# Reading a nanobody interface with a HIT domain protein

A glutamate on a helix of the target, a HIT domain-containing protein from Thermofilaceae, sat among hydrophobic side chains and hydrogen-bonded to the backbone of a nanobody loop. The nanobody, a VHH of 123 residues, was varied in successive trials, each made on and compared with the best design so far, called the working design. All structures and binding outcomes described here were computed, and none was measured.

Target sequence: MRDCVFCAIARGEEEAFIIYKDDLLIAFLDKFPVSVGHVLIAPIKHFTNIFDMPEDIIGEAFILAKRVAEAQSRGLGAQGVKILMNNNREAGQEIMHAHIHVIPYGVPRRGRLQLSRDEGEEVARILREALV

Starting nanobody: EVQLVESGGGLVQPGGSLRLSCAASGFTFDIFVMSWVRQAPGKGLEWIGVIFFLGLKKYNPSLKSLVTISRDNSKNTLYLQMNSLRAEDTATYYCARPSIKDGIILYDDRDIWGQGTTVTVSS

In silico complex, binder last:
Amino acid sequence: MRDCVFCAIARGEEEAFIIYKDDLLIAFLDKFPVSVGHVLIAPIKHFTNIFDMPEDIIGEAFILAKRVAEAQSRGLGAQGVKILMNNNREAGQEIMHAHIHVIPYGVPRRGRLQLSRDEGEEVARILREALV
Amino acid sequence: EVQLVESGGGLVQPGGSLRLSCAASGFTFDIFVMSWVRQAPGKGLEWIGVIFFLGLKKYNPSLKSLVTISRDNSKNTLYLQMNSLRAEDTATYYCARPSIKDGIILYDDRDIWGQGTTVTVSS
């Protein structure tokens, strides 16, 4: 097993505010969010970036990104959503486990610092409910 | 309100093939992971496999060579193709939506089931 924090989150060994998890993908809150409801989507299996992700997993991951964006609109009132991947350190990737950012706009900005437990629990609850 | 309705079961000879269908209604089918399970007479439930949003699949290793799961999201329909059927494949086949708890898909638990369709493999 690798020394990867996202792998540890996927195995349940590291705490996270989980929005959605299946055998392929996990969605959880960014602990240093740009805005309220900033979500990360990562494959359960370790891939470094978009270049070593299997194409079928990429497809499934972006369908989940759309579902998360819809939940951000319904549950948090997001007026817009940015979806992006940073691939390699040169493009701003800091955790070398492939992940998609789903960032809601038109909600309070967080700019920022560590997400509190109370806010994380409440936002995750809202997004889980809005996903279904 | 949420319903899964299986069809396509029946009597088939050993070595034969059969395609089962599952019509889904009352929920947004294309954003759910879906599964097939079966229950032979007098036995417990046996997981067959699961299919993800765009058709990526995982199968029970013991059944992988016998079955193919597919979905048509435009028709809200799940399919199970079975080939080279044996007497031991006689069972009631169910489509199911796995349960979700705190965002986590529970493959060993189902919150929505169909009524099942019976397949009998017999000469």

Numbering ran sequentially along each chain, without an antibody scheme, which made that glutamate E60. In the starting model, the binder's CDR2 residues F53, L54 and L56 gathered around it, while F52 and K58 met the target loop from D22 to L24. CDR1 reached R67, farther along the target helix, and CDR3 paired backbone to backbone with the target strand at K21.

## The edges of the interface and CDR1

Trial 1 made the CDR2 mutation G55D, and the variant was predicted to bind worse. The glycine had only grazed target E60, and with aspartate the nanobody could not be placed confidently. A carboxylate so near E60 may have been repelled, or the turn may have needed the backbone freedom of glycine.

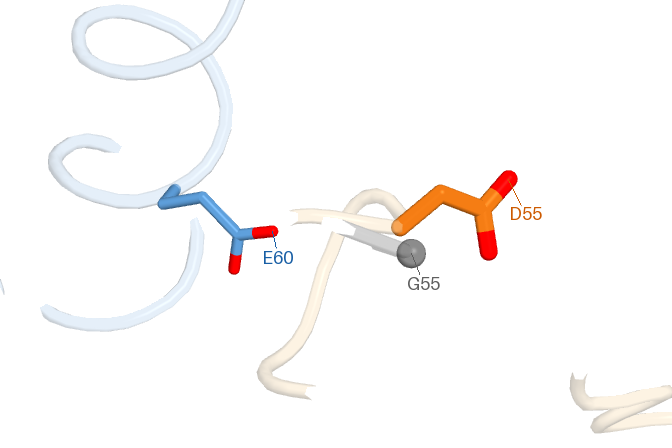
G55D is laid onto the earlier design's pose beside target E60, with the old side chain in gray, the new one in orange and the target in blue. Throughout, dashed lines are the polar contacts of just the one model drawn; the text goes by what most predictions agree on, which may be fewer bonds.

In trial 2, D102L in CDR3 was predicted to impair binding. The aspartate had made marginal contact with target I18 and R128, and the variant had no reliable docked arrangement. A lost attraction to R128 was plausible, although such light contacts explained little. The starting nanobody remained the working design.

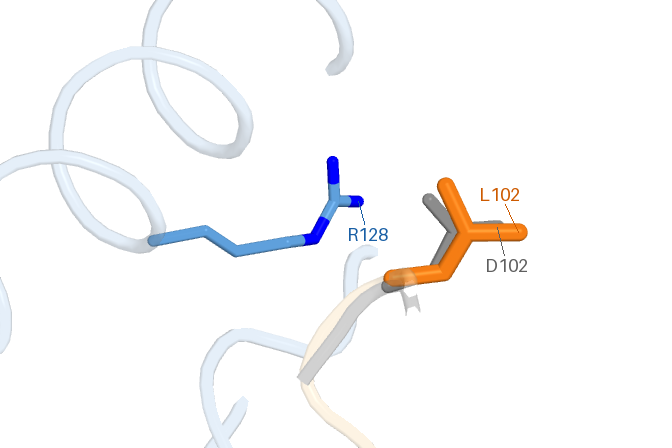
D102L is shown with target R128.

Trial 3 introduced I31F in CDR1, and the modelled interface improved greatly. Isoleucine had rested against target R67 and formed a backbone hydrogen bond to it. Phenylalanine kept both interactions and also reached I63, K66 and E70 along the helix. Lysine, arginine and glutamate have hydrocarbon stems beneath their charged tips, and the broad ring probably covered this surface better than a short, branched chain. I31F entered the working design.

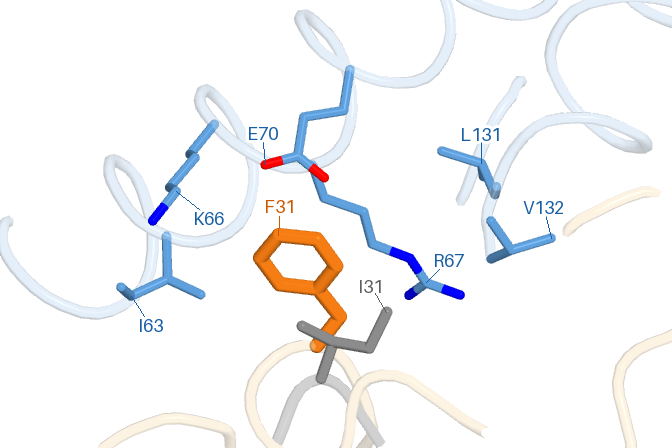
I31F is shown with target I63, K66, R67, E70, L131 and V132.

## CDR2 and the loops around it

With L54N, in trial 4, the nanobody was predicted to bind far more weakly. This CDR2 leucine had lain against G59, E60 and I63 of the target helix, with its backbone hydrogen-bonded to E60. Asparagine gave no dependable model of the complex. A glycine leaves a shallow hollow on a helix, and leucine probably covered the one at G59 more favorably than a polar amide could.

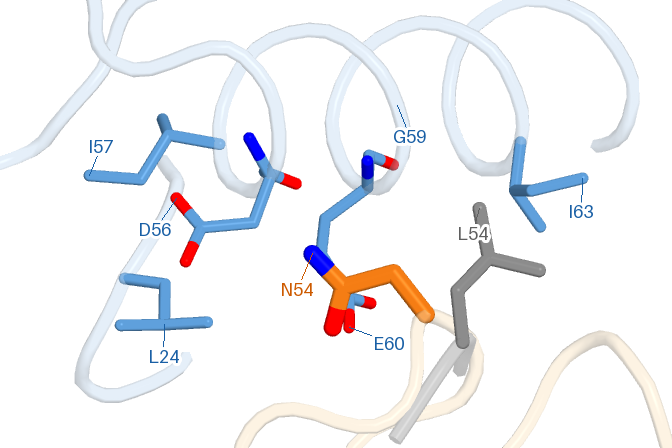
L54N is laid onto the earlier pose near target G59, E60 and I63.

Trial 5 combined V33T in CDR1 with G103S in CDR3, and the modelled interface deteriorated sharply. Binder V33 had brushed target Y20 and D22, while G103 had shared a backbone hydrogen bond with target K21. The variant's placement was uncertain. Serine may have crowded the strand pairing, or threonine may have put a hydroxyl in an unsuitable spot, but their effects could not be separated.

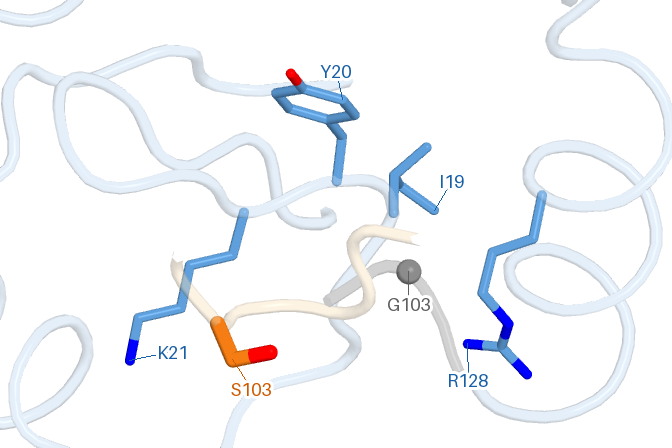
G103S is laid onto the earlier pose with target I19, Y20, K21 and R128.

The CDR2 mutation F53Y, in trial 6, was predicted to be strongly deleterious. In the working design, the phenylalanine nestled between target Y20 on the strand and E60, I63 and L64 on the helix, and its backbone bonded to E60. No convincing complex emerged with tyrosine. Its only addition was a hydroxyl, which suggested a snug, nonpolar site with little tolerance for extra length or polarity.

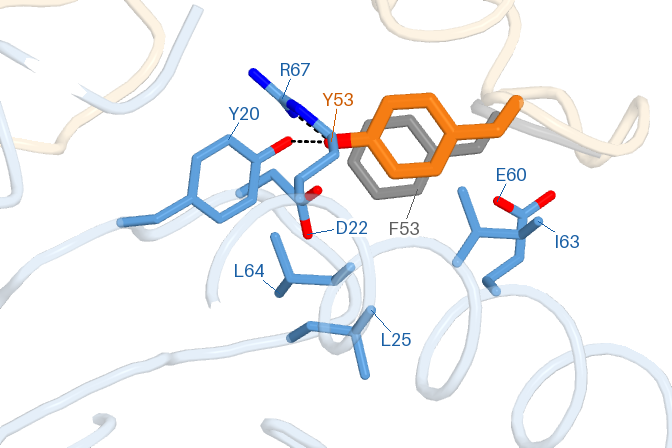
F53Y is shown among target Y20, D22, L25, E60, I63, L64 and R67.

Trial 7 paired F32Y with F53L and was predicted to bind much worse. Binder F32, in CDR1, had leaned on target R67 and V132, and the variant could not be positioned reliably. Leucine kept position 53 hydrophobic but may have underfilled the space beside target Y20. The new hydroxyl at position 32 could also have been responsible.

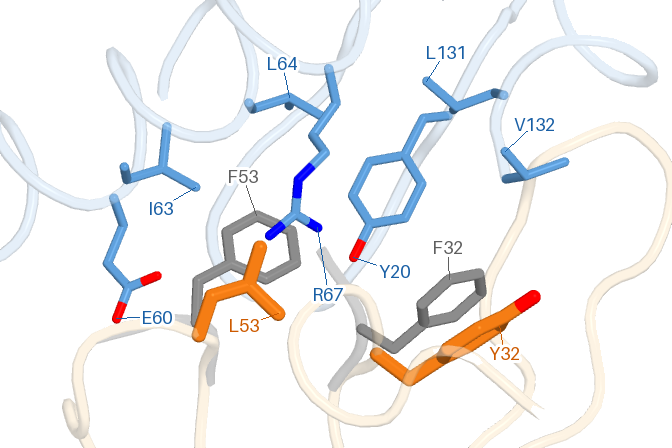
F53L and F32Y are shown with target Y20, E60, I63, L64, R67 and V132.

In trial 8, L56F in CDR2 and Y107R in CDR3 together were predicted to impair binding severely. Binder F56 kept leucine's contacts with target L24, D56 and E60 and added I57. R107 formed a salt bridge with target D23, replacing tyrosine's packing on that residue and hydrogen bond to its backbone. Elsewhere, binder F31 lost contact with target I63, K66 and E70. The pair may have shifted the nanobody, gaining local contacts at the expense of CDR1.

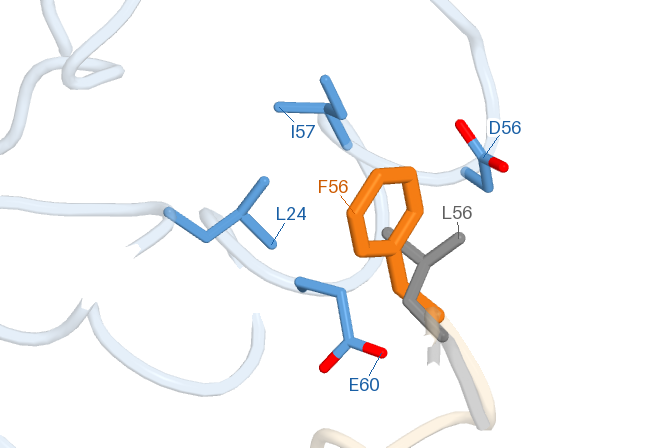
L56F is shown with target L24, D56, I57 and E60.

The modelled interface deteriorated greatly under F32Y and L56N, the mutations of trial 9. Binder L56 had spanned target L24 and the helix, and F32 had met R67 and V132, but the variant yielded no trustworthy contacts. Both mutations added polarity where nonpolar side chains had packed, a plausible cost in either place. F32Y was never tried alone, so its share stayed unknown.

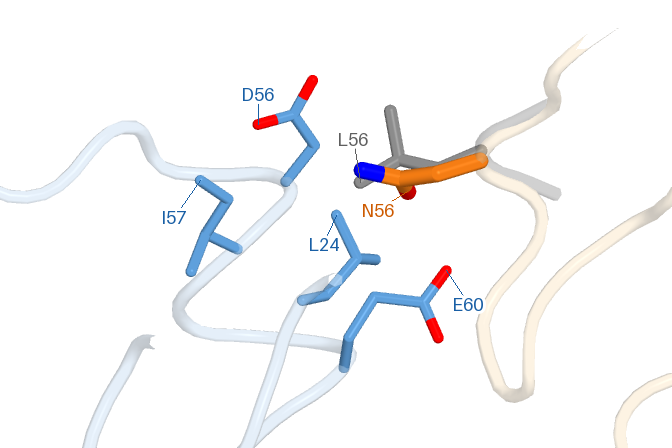
L56N is laid onto the earlier pose with target L24, D56, I57 and E60.

Trial 10 joined L54F in CDR2 to I100E in CDR3, and the pair was predicted to be highly deleterious. Binder L54 had fitted against the helix at G59, whereas I100 had scarcely reached target R67. No binding arrangement was modelled with confidence. A ring may have been too bulky at position 54, though this trial alone could not assign the cause. The working design still carried only I31F.

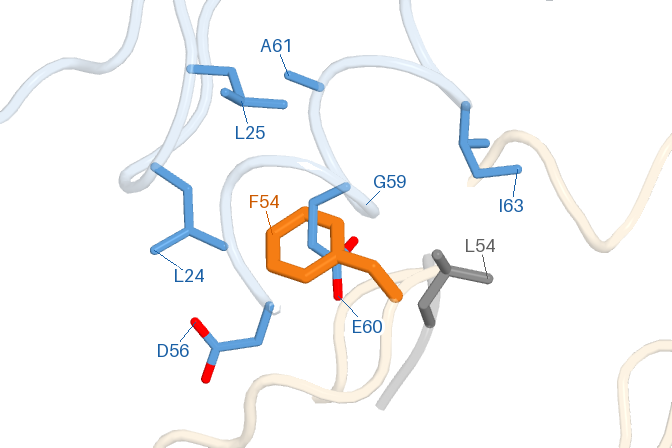
L54F is laid onto the earlier pose near target L24, G59, E60 and I63.

## Around the target strand

Trial 11 combined D30A in CDR1 with I100E, and the nanobody was predicted to bind better. Position 30 skimmed target I63 both before and after, while position 100 traded a faint contact with target R67 for one with Y20. These contacts did not explain the gain, and neither mutation could be credited alone. Both were carried forward. Since glutamate was tolerated here, L54F became the likelier cause of the loss in trial 10.

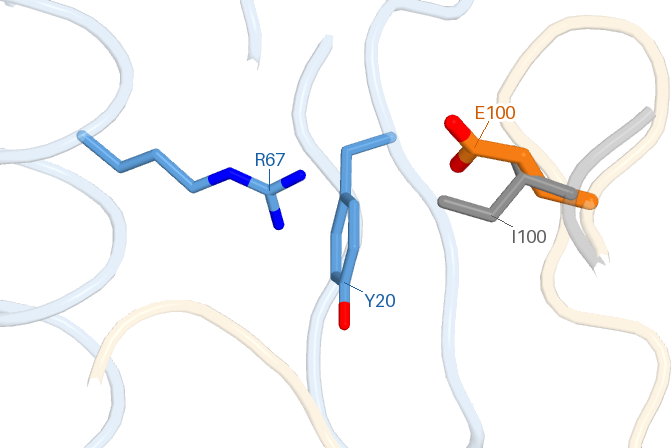
I100E is shown with target Y20 and R67.

Shortening a CDR3 side chain with I105V, in trial 12, was predicted to be beneficial. Valine preserved the packing against target Y20 and D22 and the backbone hydrogen bond with K21, and the neighbouring binder I104 gained contact with target I18. The smaller side chain may have let the loop settle more closely along the strand. I105V joined the working design.

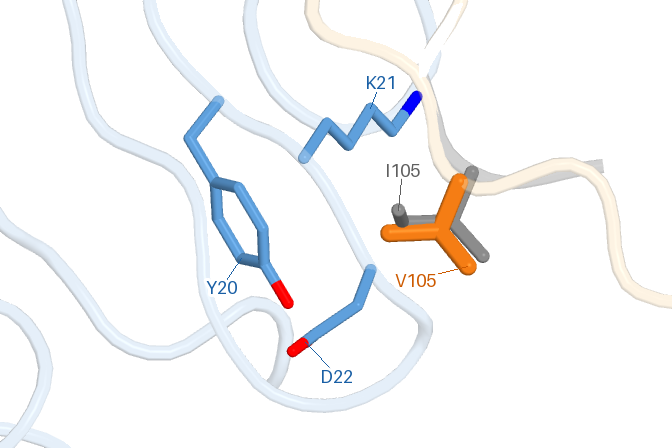
I105V is shown with target Y20, K21 and D22.

## The helix face and the acidic loop

Trial 13 introduced L54H and E100Y, giving a variant predicted to bind far more weakly. In the working design, binder E100 by then lay against target Y20 and formed a salt bridge with R67, while L54 still covered G59, E60 and I63. The variant had no well-defined placement. Tyrosine removed the charge needed for the salt bridge, and histidine put a polar ring at position 54, so either could have contributed. Every replacement of L54 was consistent with a preference for a compact aliphatic chain, although only asparagine was tested alone.

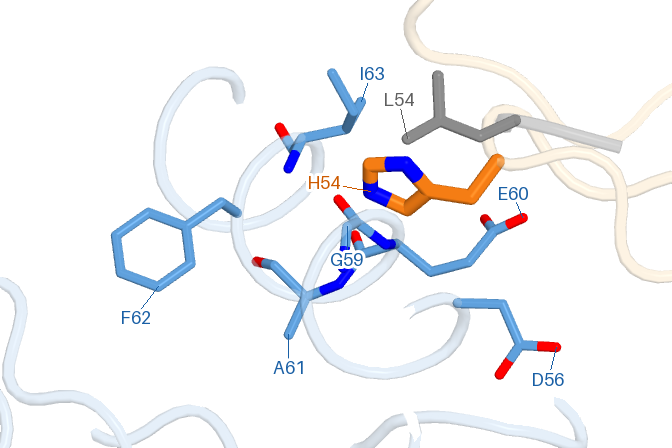
L54H is laid onto the earlier pose near target D56, G59, E60 and I63.

In trial 14, F53N was predicted to impair binding greatly. The ring that had joined target Y20 to E60, I63 and L64 was gone, and no credible complex was obtained. Together with the tyrosine and leucine variants, this suggested that the site favored both the shape and the nonpolar surface of phenylalanine.

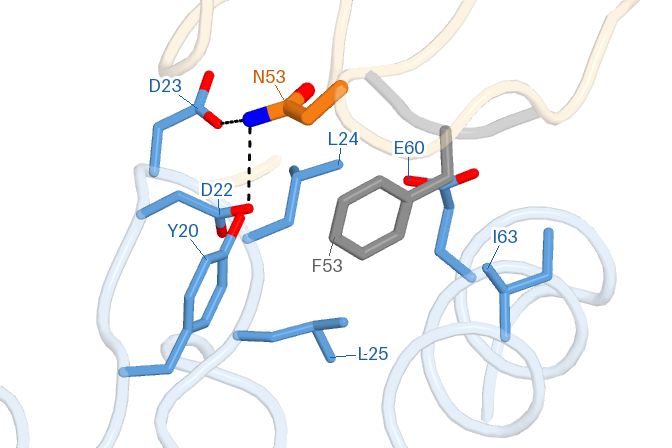
F53N is shown near target Y20, D22, L24, E60 and I63.

Trial 15 made Y107R alone, and the modelled interface deteriorated sharply. Tyrosine had rested on target D23 and hydrogen-bonded to its backbone, whereas arginine left the nanobody's position uncertain. Even in trial 8, where arginine formed a salt bridge with D23, the variant had fared poorly. The fit of the ring and its hydroxyl probably mattered more here than an opposite charge.

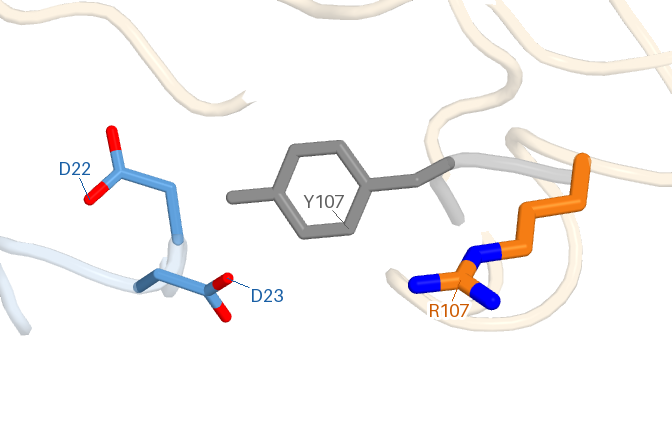
Y107R is laid onto the earlier pose with target D22 and D23.

## The interface as a whole

The best design was that of trial 12, carrying D30A, I31F, I100E and I105V. Its interface was modelled with confidence, and it was predicted to bind far better than the starting nanobody.

Final nanobody: EVQLVESGGGLVQPGGSLRLSCAASGFTFAFFVMSWVRQAPGKGLEWIGVIFFLGLKKYNPSLKSLVTISRDNSKNTLYLQMNSLRAEDTATYYCARPSEKDGIVLYDDRDIWGQGTTVTVSS

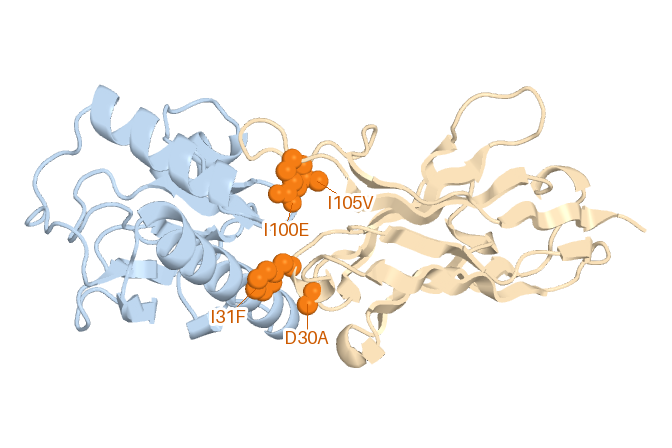
The final complex is shown with the target in pale blue, the binder in pale orange and the side chains that differ from the start as orange spheres.

Along the target helix, the predictions favored closely fitted hydrophobic side chains on the binder: phenylalanine at 31 across I63 to E70, phenylalanine at 53 between helix and strand, and leucine at 54 over G59. Binder G55 lay within the turn whose backbone bonded to target E60. Support for binder F32, L56 and E100, the last paired with target R67, was less direct because those positions changed only alongside others.

Along the strand and acidic loop, the favored design paired the backbones of binder G103 and V105 with target K21 and set Y107 against D23. Binder F52 and K58 also met that loop but were never varied. The predictions argued against added polarity at binder positions 53 and 54, aspartate at 55, leucine in place of D102, and arginine at 107, however attractive its charge looked beside an acidic loop.